The target was a CULT domain-containing protein from Desulfobulbaceae, possibly a single domain of the full protein. Its binding site was a largely hydrophobic patch of strands bordered by loops.

Target sequence: MRGEPAGRRDETVLSDDREEEREGENPGIFCRTCAHRISSDNDRIAVNGSHTHTFFNPAGLVFELGCFRRAPGCLVSSEASNQFTWFAGYSWRPAFCARCAGHLGWRFEKVDHAFFSLILANLKNG

Starting minibinder, 64 residues: MSAKEIFKETMRAMEEQMLIVYELEKILKKDPRDERARRLYRRARRILRDLVKIAQYFKELAKR

In silico complex, binder last:
Amino acid sequence: MRGEPAGRRDETVLSDDREEEREGENPGIFCRTCAHRISSDNDRIAVNGSHTHTFFNPAGLVFELGCFRRAPGCLVSSEASNQFTWFAGYSWRPAFCARCAGHLGWRFEKVDHAFFSLILANLKNG
Amino acid sequence: MSAKEIFKETMRAMEEQMLIVYELEKILKKDPRDERARRLYRRARRILRDLVKIAQYFKELAKR
């Protein structure tokens, strides 16, 4: 008989129907300036086949972005634009840290889908 | 002016202030010991913190 008994730990049991009780295992993504919780590691997504993207804006600023399905720590502009959009078919709204107002990225949206592209240099892992 | 319009105008002000912060960050990257630029950067960041509080207040008020 090989191997130790496995899979009967509290962590294993928690994976069954206690996903909500395991929020501590969903590491936060925080504003680098003020440590406000912006999103979570489980909210990372790939868009167009990649989680990360590098884009330029019209002023020549370079942004390295990570994509997230939600960013509840952001305050999002009320006005959308499609000017110079980096994701075809999406409009965008600037997104700011809801605590310190640091610019954290953009919410990209179309009729039935939206995601956040957040500036990785302005974030930190928990 | 309605709460919704005030929220919109406050967000526009935040976007304009963001551009100032980016410019000051470029200056400080080239010369981290520029004390005048650092004071202006701190001031610009304080303005942003005040604007976000105003925006959040009027965002909530506009839901009513």

The binder presented two helices. On the first, Met11, Met14 and Met18 surrounded target Phe96, flanked by Lys8 and Arg12 at target Glu79 and by Tyr22 at target His103. The second lay against target Leu75 and the loop from Ala98 to Ala101. All structures and effects described here were computed, and none was measured by experiment. Each mutant was made from the best design so far, called the parent.

The first mutant carried R49M and K59R, and between it and the parent, neither was predicted to be the better binder. On the second helix, Met49 rested against target Cys100 as arginine had. Where Lys59 had only grazed target Leu75, Arg59 packed against it and hydrogen-bonded to the backbone of target Pro72 and Cys74. The binder shifted, however, and its first helix lost packing against target Ser77, Ser78 and Glu79, which may have cancelled the gain. The parent was retained.

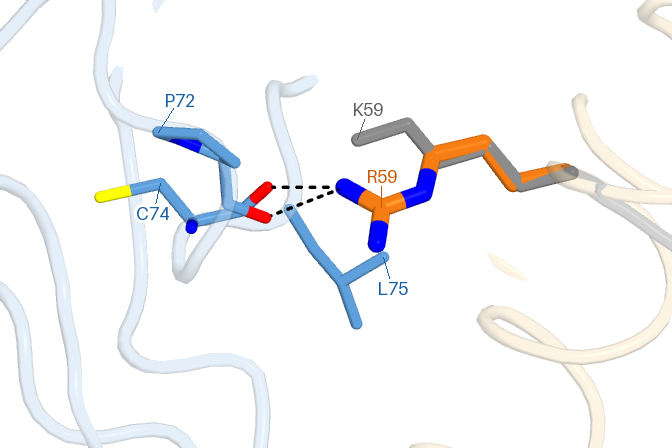
K59R beside target Pro72, Cys74 and Leu75, with the old binder laid onto the new pose, the old side chain gray, the new one orange and target residues blue. Throughout, dashed lines are the polar contacts of just the one model drawn; the text goes by what most predictions agree on, which may be fewer bonds.

F7T with E15L left a much weaker predicted binder, with no reliable placement on the target. In the parent's first helix, Phe7 lay against target Ser78, while Glu15 hydrogen-bonded to target Ser77 and touched Pro94 and Phe96. The swaps removed an aromatic ring and a hydrogen-bond acceptor together, so their costs could not be separated.

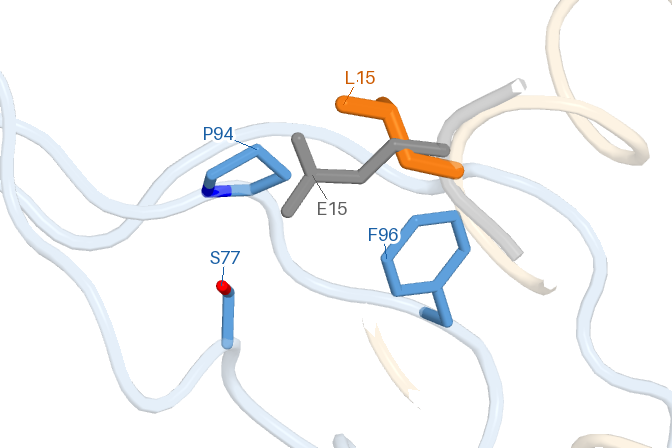
E15L, overlaid on the parent's pose, with target Ser77, Pro94 and Phe96.

With M11Y and Y22M, predicted binding went down sharply. Binder Met11 had fitted among target Leu75, Ser77 and Phe96, and binder Tyr22 had covered target Leu61, Phe63 and His103, hydrogen-bonding to the last. The mutant gave no dependable complex. A rigid ring may have fitted poorly at position 11, and methionine could not replace the hydroxyl at 22.

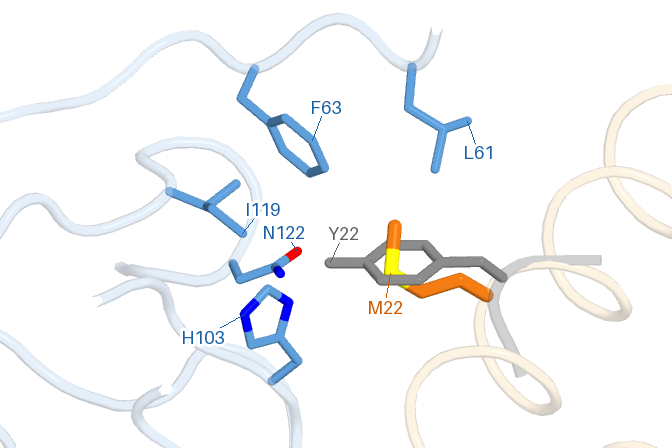
Y22M, overlaid on the parent's pose, near target Leu61, Phe63 and His103.

Given K8R and M18V, the binder was expected to bind the target worse. Arg8 preserved the lysine's packing and salt bridge with target Glu79. Val18 still touched target Phe96 but, unlike methionine, fell short of His103. Binder Tyr22 also lost its hydrogen bond to that histidine, and binder Glu15 and Arg49 lost their packing against target Pro94 and Cys100, respectively. The shortened side chain at 18 seemed the likelier cause, though it was not tested alone.

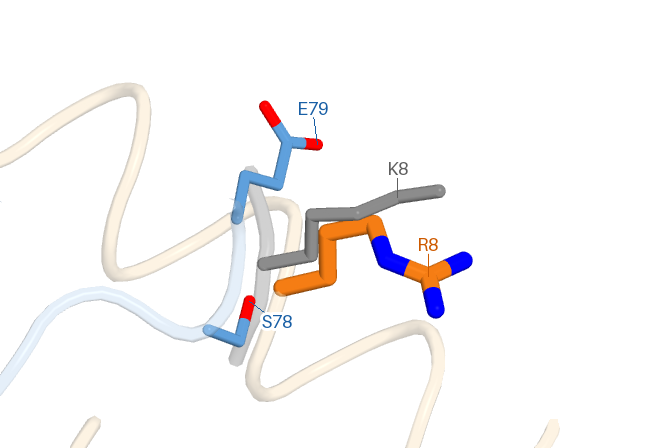
K8R beside target Ser78 and Glu79.

Once M18R was introduced, the modelled interaction weakened greatly, and the binder could not be placed with certainty. Met18 had spanned target Phe96 and His103. Arginine had the length to do likewise, but probably brought a charge into a place too sheltered from water. Together with the valine mutant, this suggested a need for both reach and hydrophobicity.

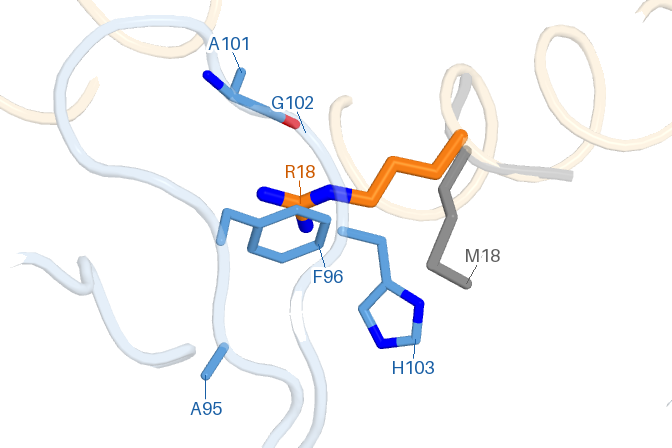
M18R, overlaid on the parent's pose, near target Phe96, Ala101 and His103.

Carrying F7W and V52I, the binder was predicted to hold the target far more loosely. Both swaps enlarged a contact residue: Phe7 had met target Ser78, and Val52 had met target Ala98 and Ala101. The bulky indole or the larger β-branched side chain might have disturbed the fit, but the modelled complex was too uncertain to tell.

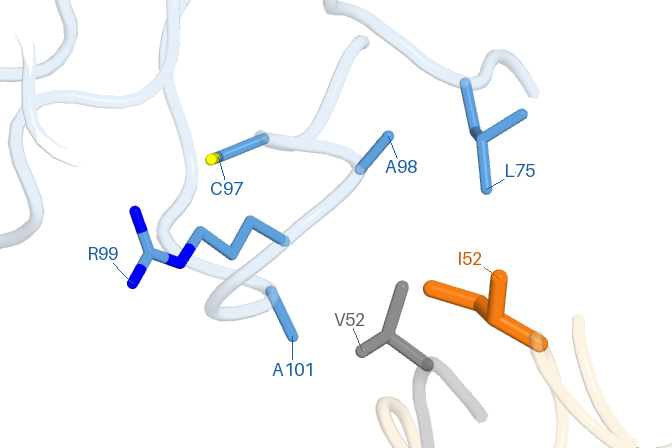
V52I near target Leu75, Ala98, Arg99 and Ala101.

Of the parent and the mutant bearing L19Y and Q56L, the better predicted binder was the mutant. Neither leucine nor tyrosine at binder position 19 made a steady contact at this stage. On the second helix, Leu56 gave up the glutamine's hydrogen bond to the backbone of target Ala98 but stayed against Leu75. A nonpolar partner may have suited that target leucine better, although the contacts did not establish which swap helped. Both passed into the new parent.

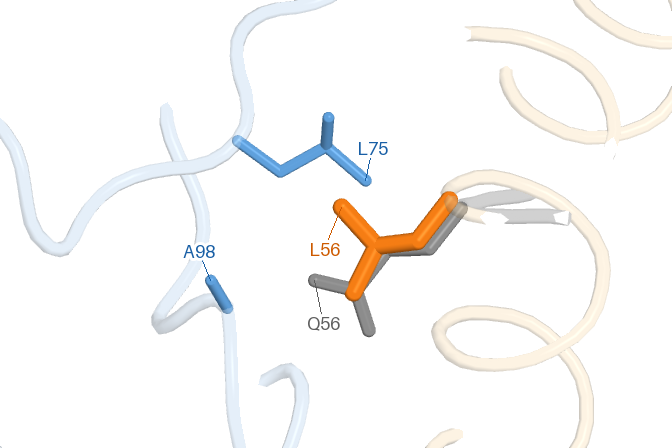
Q56L beside target Leu75 and Ala98.

M14Y made the design a far weaker binder in the computation, with no well-defined bound position. Met14, in the middle of the first helix, had leaned on target Phe96. Aromatic rings often pair well, but the space here probably accommodated a flexible chain more readily than a broad ring with a polar tip.

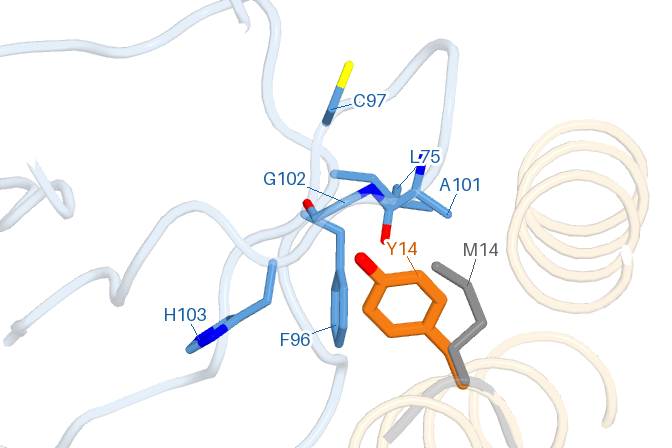
M14Y, overlaid on the parent's pose, near target Leu75, Phe96 and Ala101.

With M11F and R45Y, computed binding fell steeply, and no trustworthy arrangement emerged. Binder Met11 had been nestled among target Leu75, Ser77 and Phe96, whereas binder Arg45 only brushed target Thr33, Cys100 and Gly102. A second setback with a ring at position 11 was consistent with crowding, but the loss of the arginine could also have been responsible.

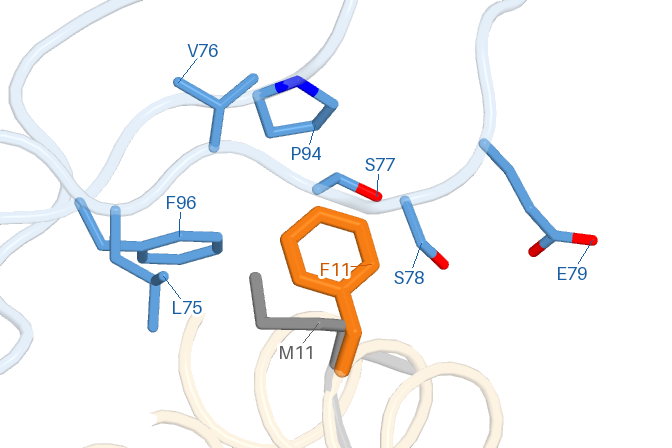
M11F, overlaid on the parent's pose, near target Leu75, Ser77 and Phe96.

Given M11V and Y22D, the binder was expected to bind much worse, and its position on the target became uncertain. Valine probably lacked the reach of Met11 toward target Leu75, Ser77 and Phe96. Aspartate put a short, charged group in place of the tyrosine that had packed against and hydrogen-bonded to target His103. Either swap could have left a gap.

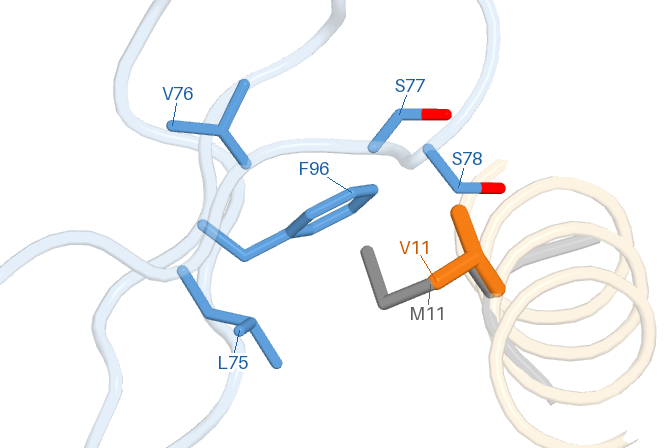
M11V, overlaid on the parent's pose, near target Leu75, Ser77 and Phe96.

Once R45G was introduced, the predicted interaction weakened severely, leaving no convincing complex. The glancing contacts of Arg45 with target Thr33, Cys100 and Gly102 did not explain so large an effect. Glycine favors helices poorly, so the swap may have loosened the binder's second helix, though loss of the charge could also have mattered.

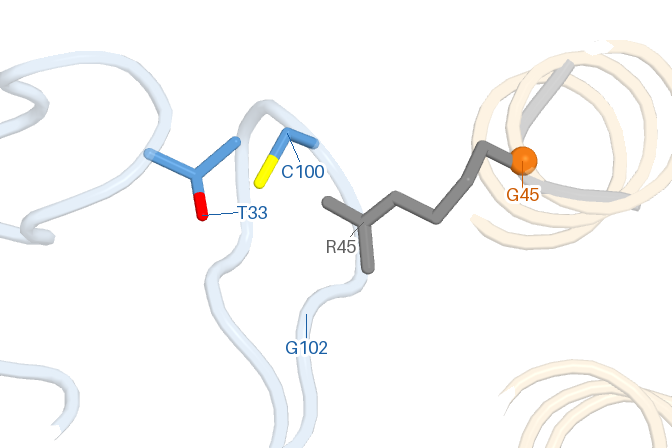
R45G, overlaid on the parent's pose, with target Thr33, Cys100 and Gly102.

With K8M in place, the modelled binder held the target far more loosely. Lys8 had lain along target Glu79 and formed a salt bridge with it, while Met8 merely skimmed target Ser78. Methionine resembles lysine in length but has no charge, and arginine had earlier preserved both contacts. The positive charge therefore appeared to be what secured this part of the first helix.

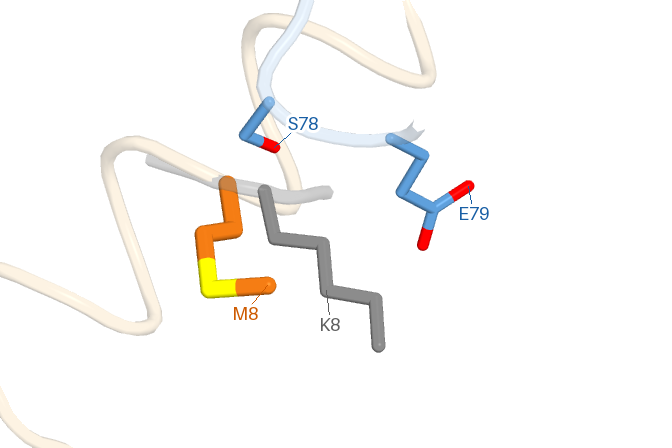
K8M beside target Ser78 and Glu79.

Between the parent and the mutant with E15R and Y22I, the better predicted binder was by far the parent. The first swap reversed the charge of a residue that hydrogen-bonded to target Ser77 and touched Pro94 and Phe96. The second removed the ring and hydroxyl that met target His103. No reliable complex was found, as with both earlier replacements of binder Tyr22, though each of the three came with another swap.

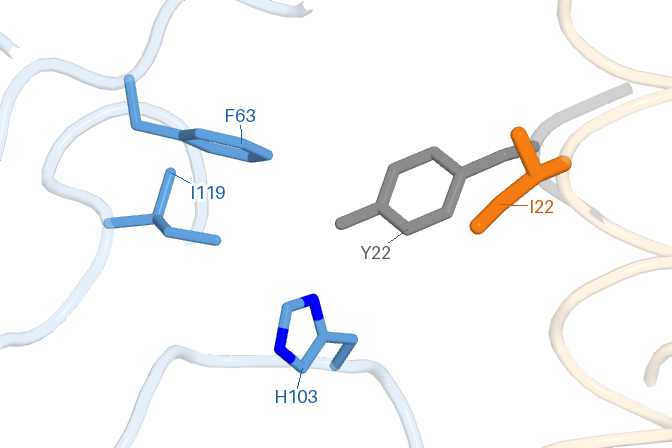
Y22I, overlaid on the parent's pose, with target Phe63, His103 and Ile119.

L48Q left the design a stronger predicted binder. Leu48, on the second helix, had simply rested on target Ala101. Glutamine kept that contact and added a hydrogen bond to the alanine's backbone. Loops often leave backbone groups free for an amide to pair with, which plausibly accounted for the gain. This mutant became the parent.

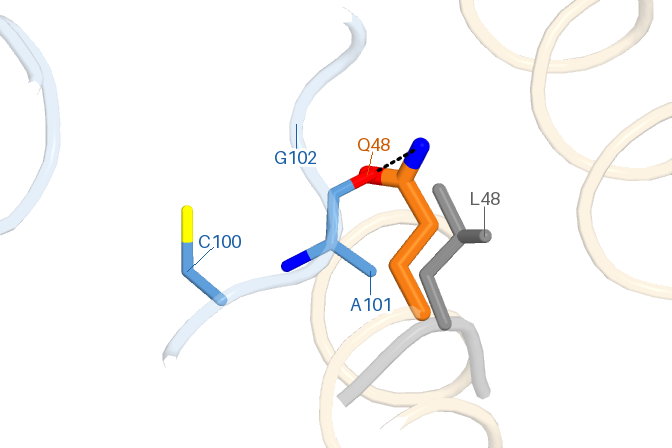
L48Q beside target Cys100, Ala101 and Gly102.

With M11Q and Q48M, predicted binding dropped a long way, and the binder's placement was doubtful. Gln11 brought a polar amide to where methionine had met target Leu75, Ser77 and Phe96, while Met48 removed the amide that bonded to the backbone of target Ala101. Polarity had apparently moved from a useful place to a costly one, although neither swap was isolated.

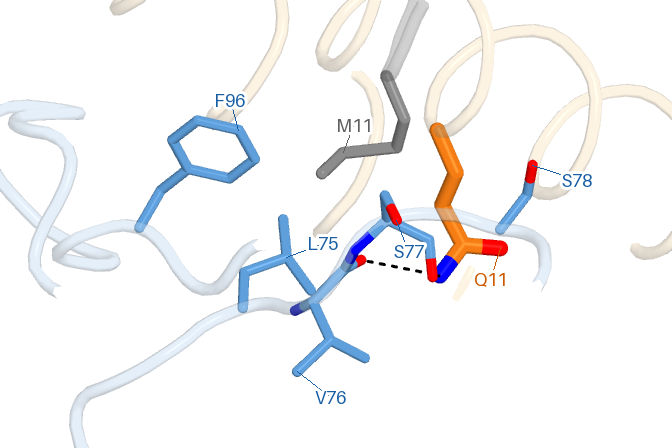
M11Q near target Leu75, Ser77 and Phe96.

Carrying Q17L and V52L, the binder was predicted to hold the target more tightly. Binder position 17 had no steady contact before or after. Val52 had reached only target Ala98 and Ala101, but Leu52 also met Leu75, Arg99 and Cys100. Elsewhere, binder Tyr22 gained packing against target Phe63, and binder Arg45 a hydrogen bond to the backbone of target Cys100. In exchange, binder Met14 lost a contact with target Leu75, and binder Gln48 lost both of its contacts with target Ala101.

The wider coverage by Leu52 was the most visible explanation, though a contribution from Leu17 could not be excluded. Leucine branches farther from the backbone than the isoleucine tried earlier, and may have fitted the loop more easily. Both swaps were carried forward.

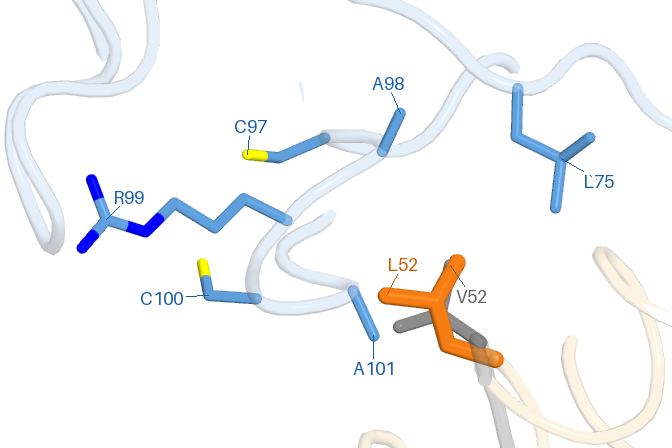
V52L beside target Leu75 and the stretch from Cys97 to Ala101.

Once E15V was introduced, the computed interaction persisted essentially unaltered. Glu15 had by now formed a salt bridge with target Arg2 as well as its hydrogen bond to target Ser77. Valine lost both but kept the packing against target Pro94 and Phe96. The polar contacts may have done little more than repay the cost of stripping water from the carboxylate. This also cast doubt on the lost hydrogen bond as the cause of the earlier setbacks involving position 15. The parent was kept.

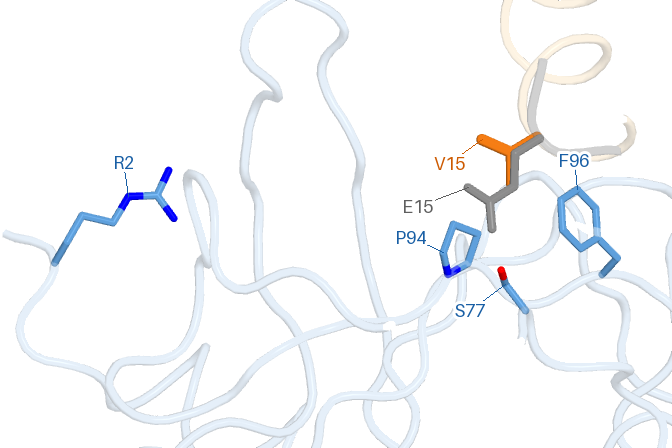
E15V with target Arg2, Ser77, Pro94 and Phe96.

With A3P and E15V together, the binder was predicted to hold the target about as before. Binder position 3 made no steady contact as either residue, and lay at the start of the helix, where proline is often tolerated. Val15 again kept only the packing against target Pro94 and Phe96, while binder Arg12 gained packing against target Glu79. Neither swap was retained.

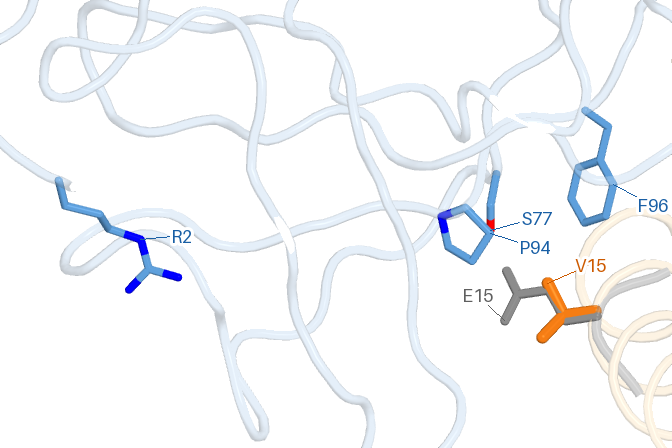
E15V in the double mutant, with target Arg2, Ser77, Pro94 and Phe96.

The best design overall combined Q17L, L19Y, L48Q, V52L and Q56L. It was predicted to bind far better than the starting design, and its interface was modelled with confidence. In that model, binder Tyr19 lay against target Met1 and Arg2, contacts that had not been steady when it was introduced.

Final sequence: MSAKEIFKETMRAMEELMYIVYELEKILKKDPRDERARRLYRRARRIQRDLLKIALYFKELAKR

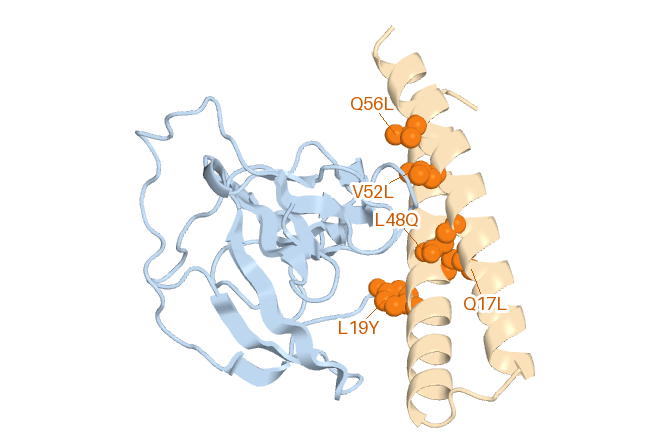
The final complex, with the target pale blue, the binder pale orange and the side chains that differ from the start as orange spheres.

The predictions favored a binder that surrounded target Phe96 with long, flexible, nonpolar side chains, here methionines at 11, 14 and 18. They favored a positive charge at binder position 8 opposite target Glu79 and, less certainly, tyrosine at 22 against target His103. On the second helix, the preferred designs had leucines at 52 and 56 to cover target Leu75 and the neighboring loop, although each arrived with another swap. They also had Arg45 and Gln48, polar side chains able to reach that loop's backbone. Binder position 15 accepted either glutamate or valine against target Pro94 and Phe96. The clearest things to avoid were an uncharged residue at 8, tyrosine at 14, arginine at 18 and glycine at 45, and paired swaps also argued against aromatic, short or polar replacements at 11.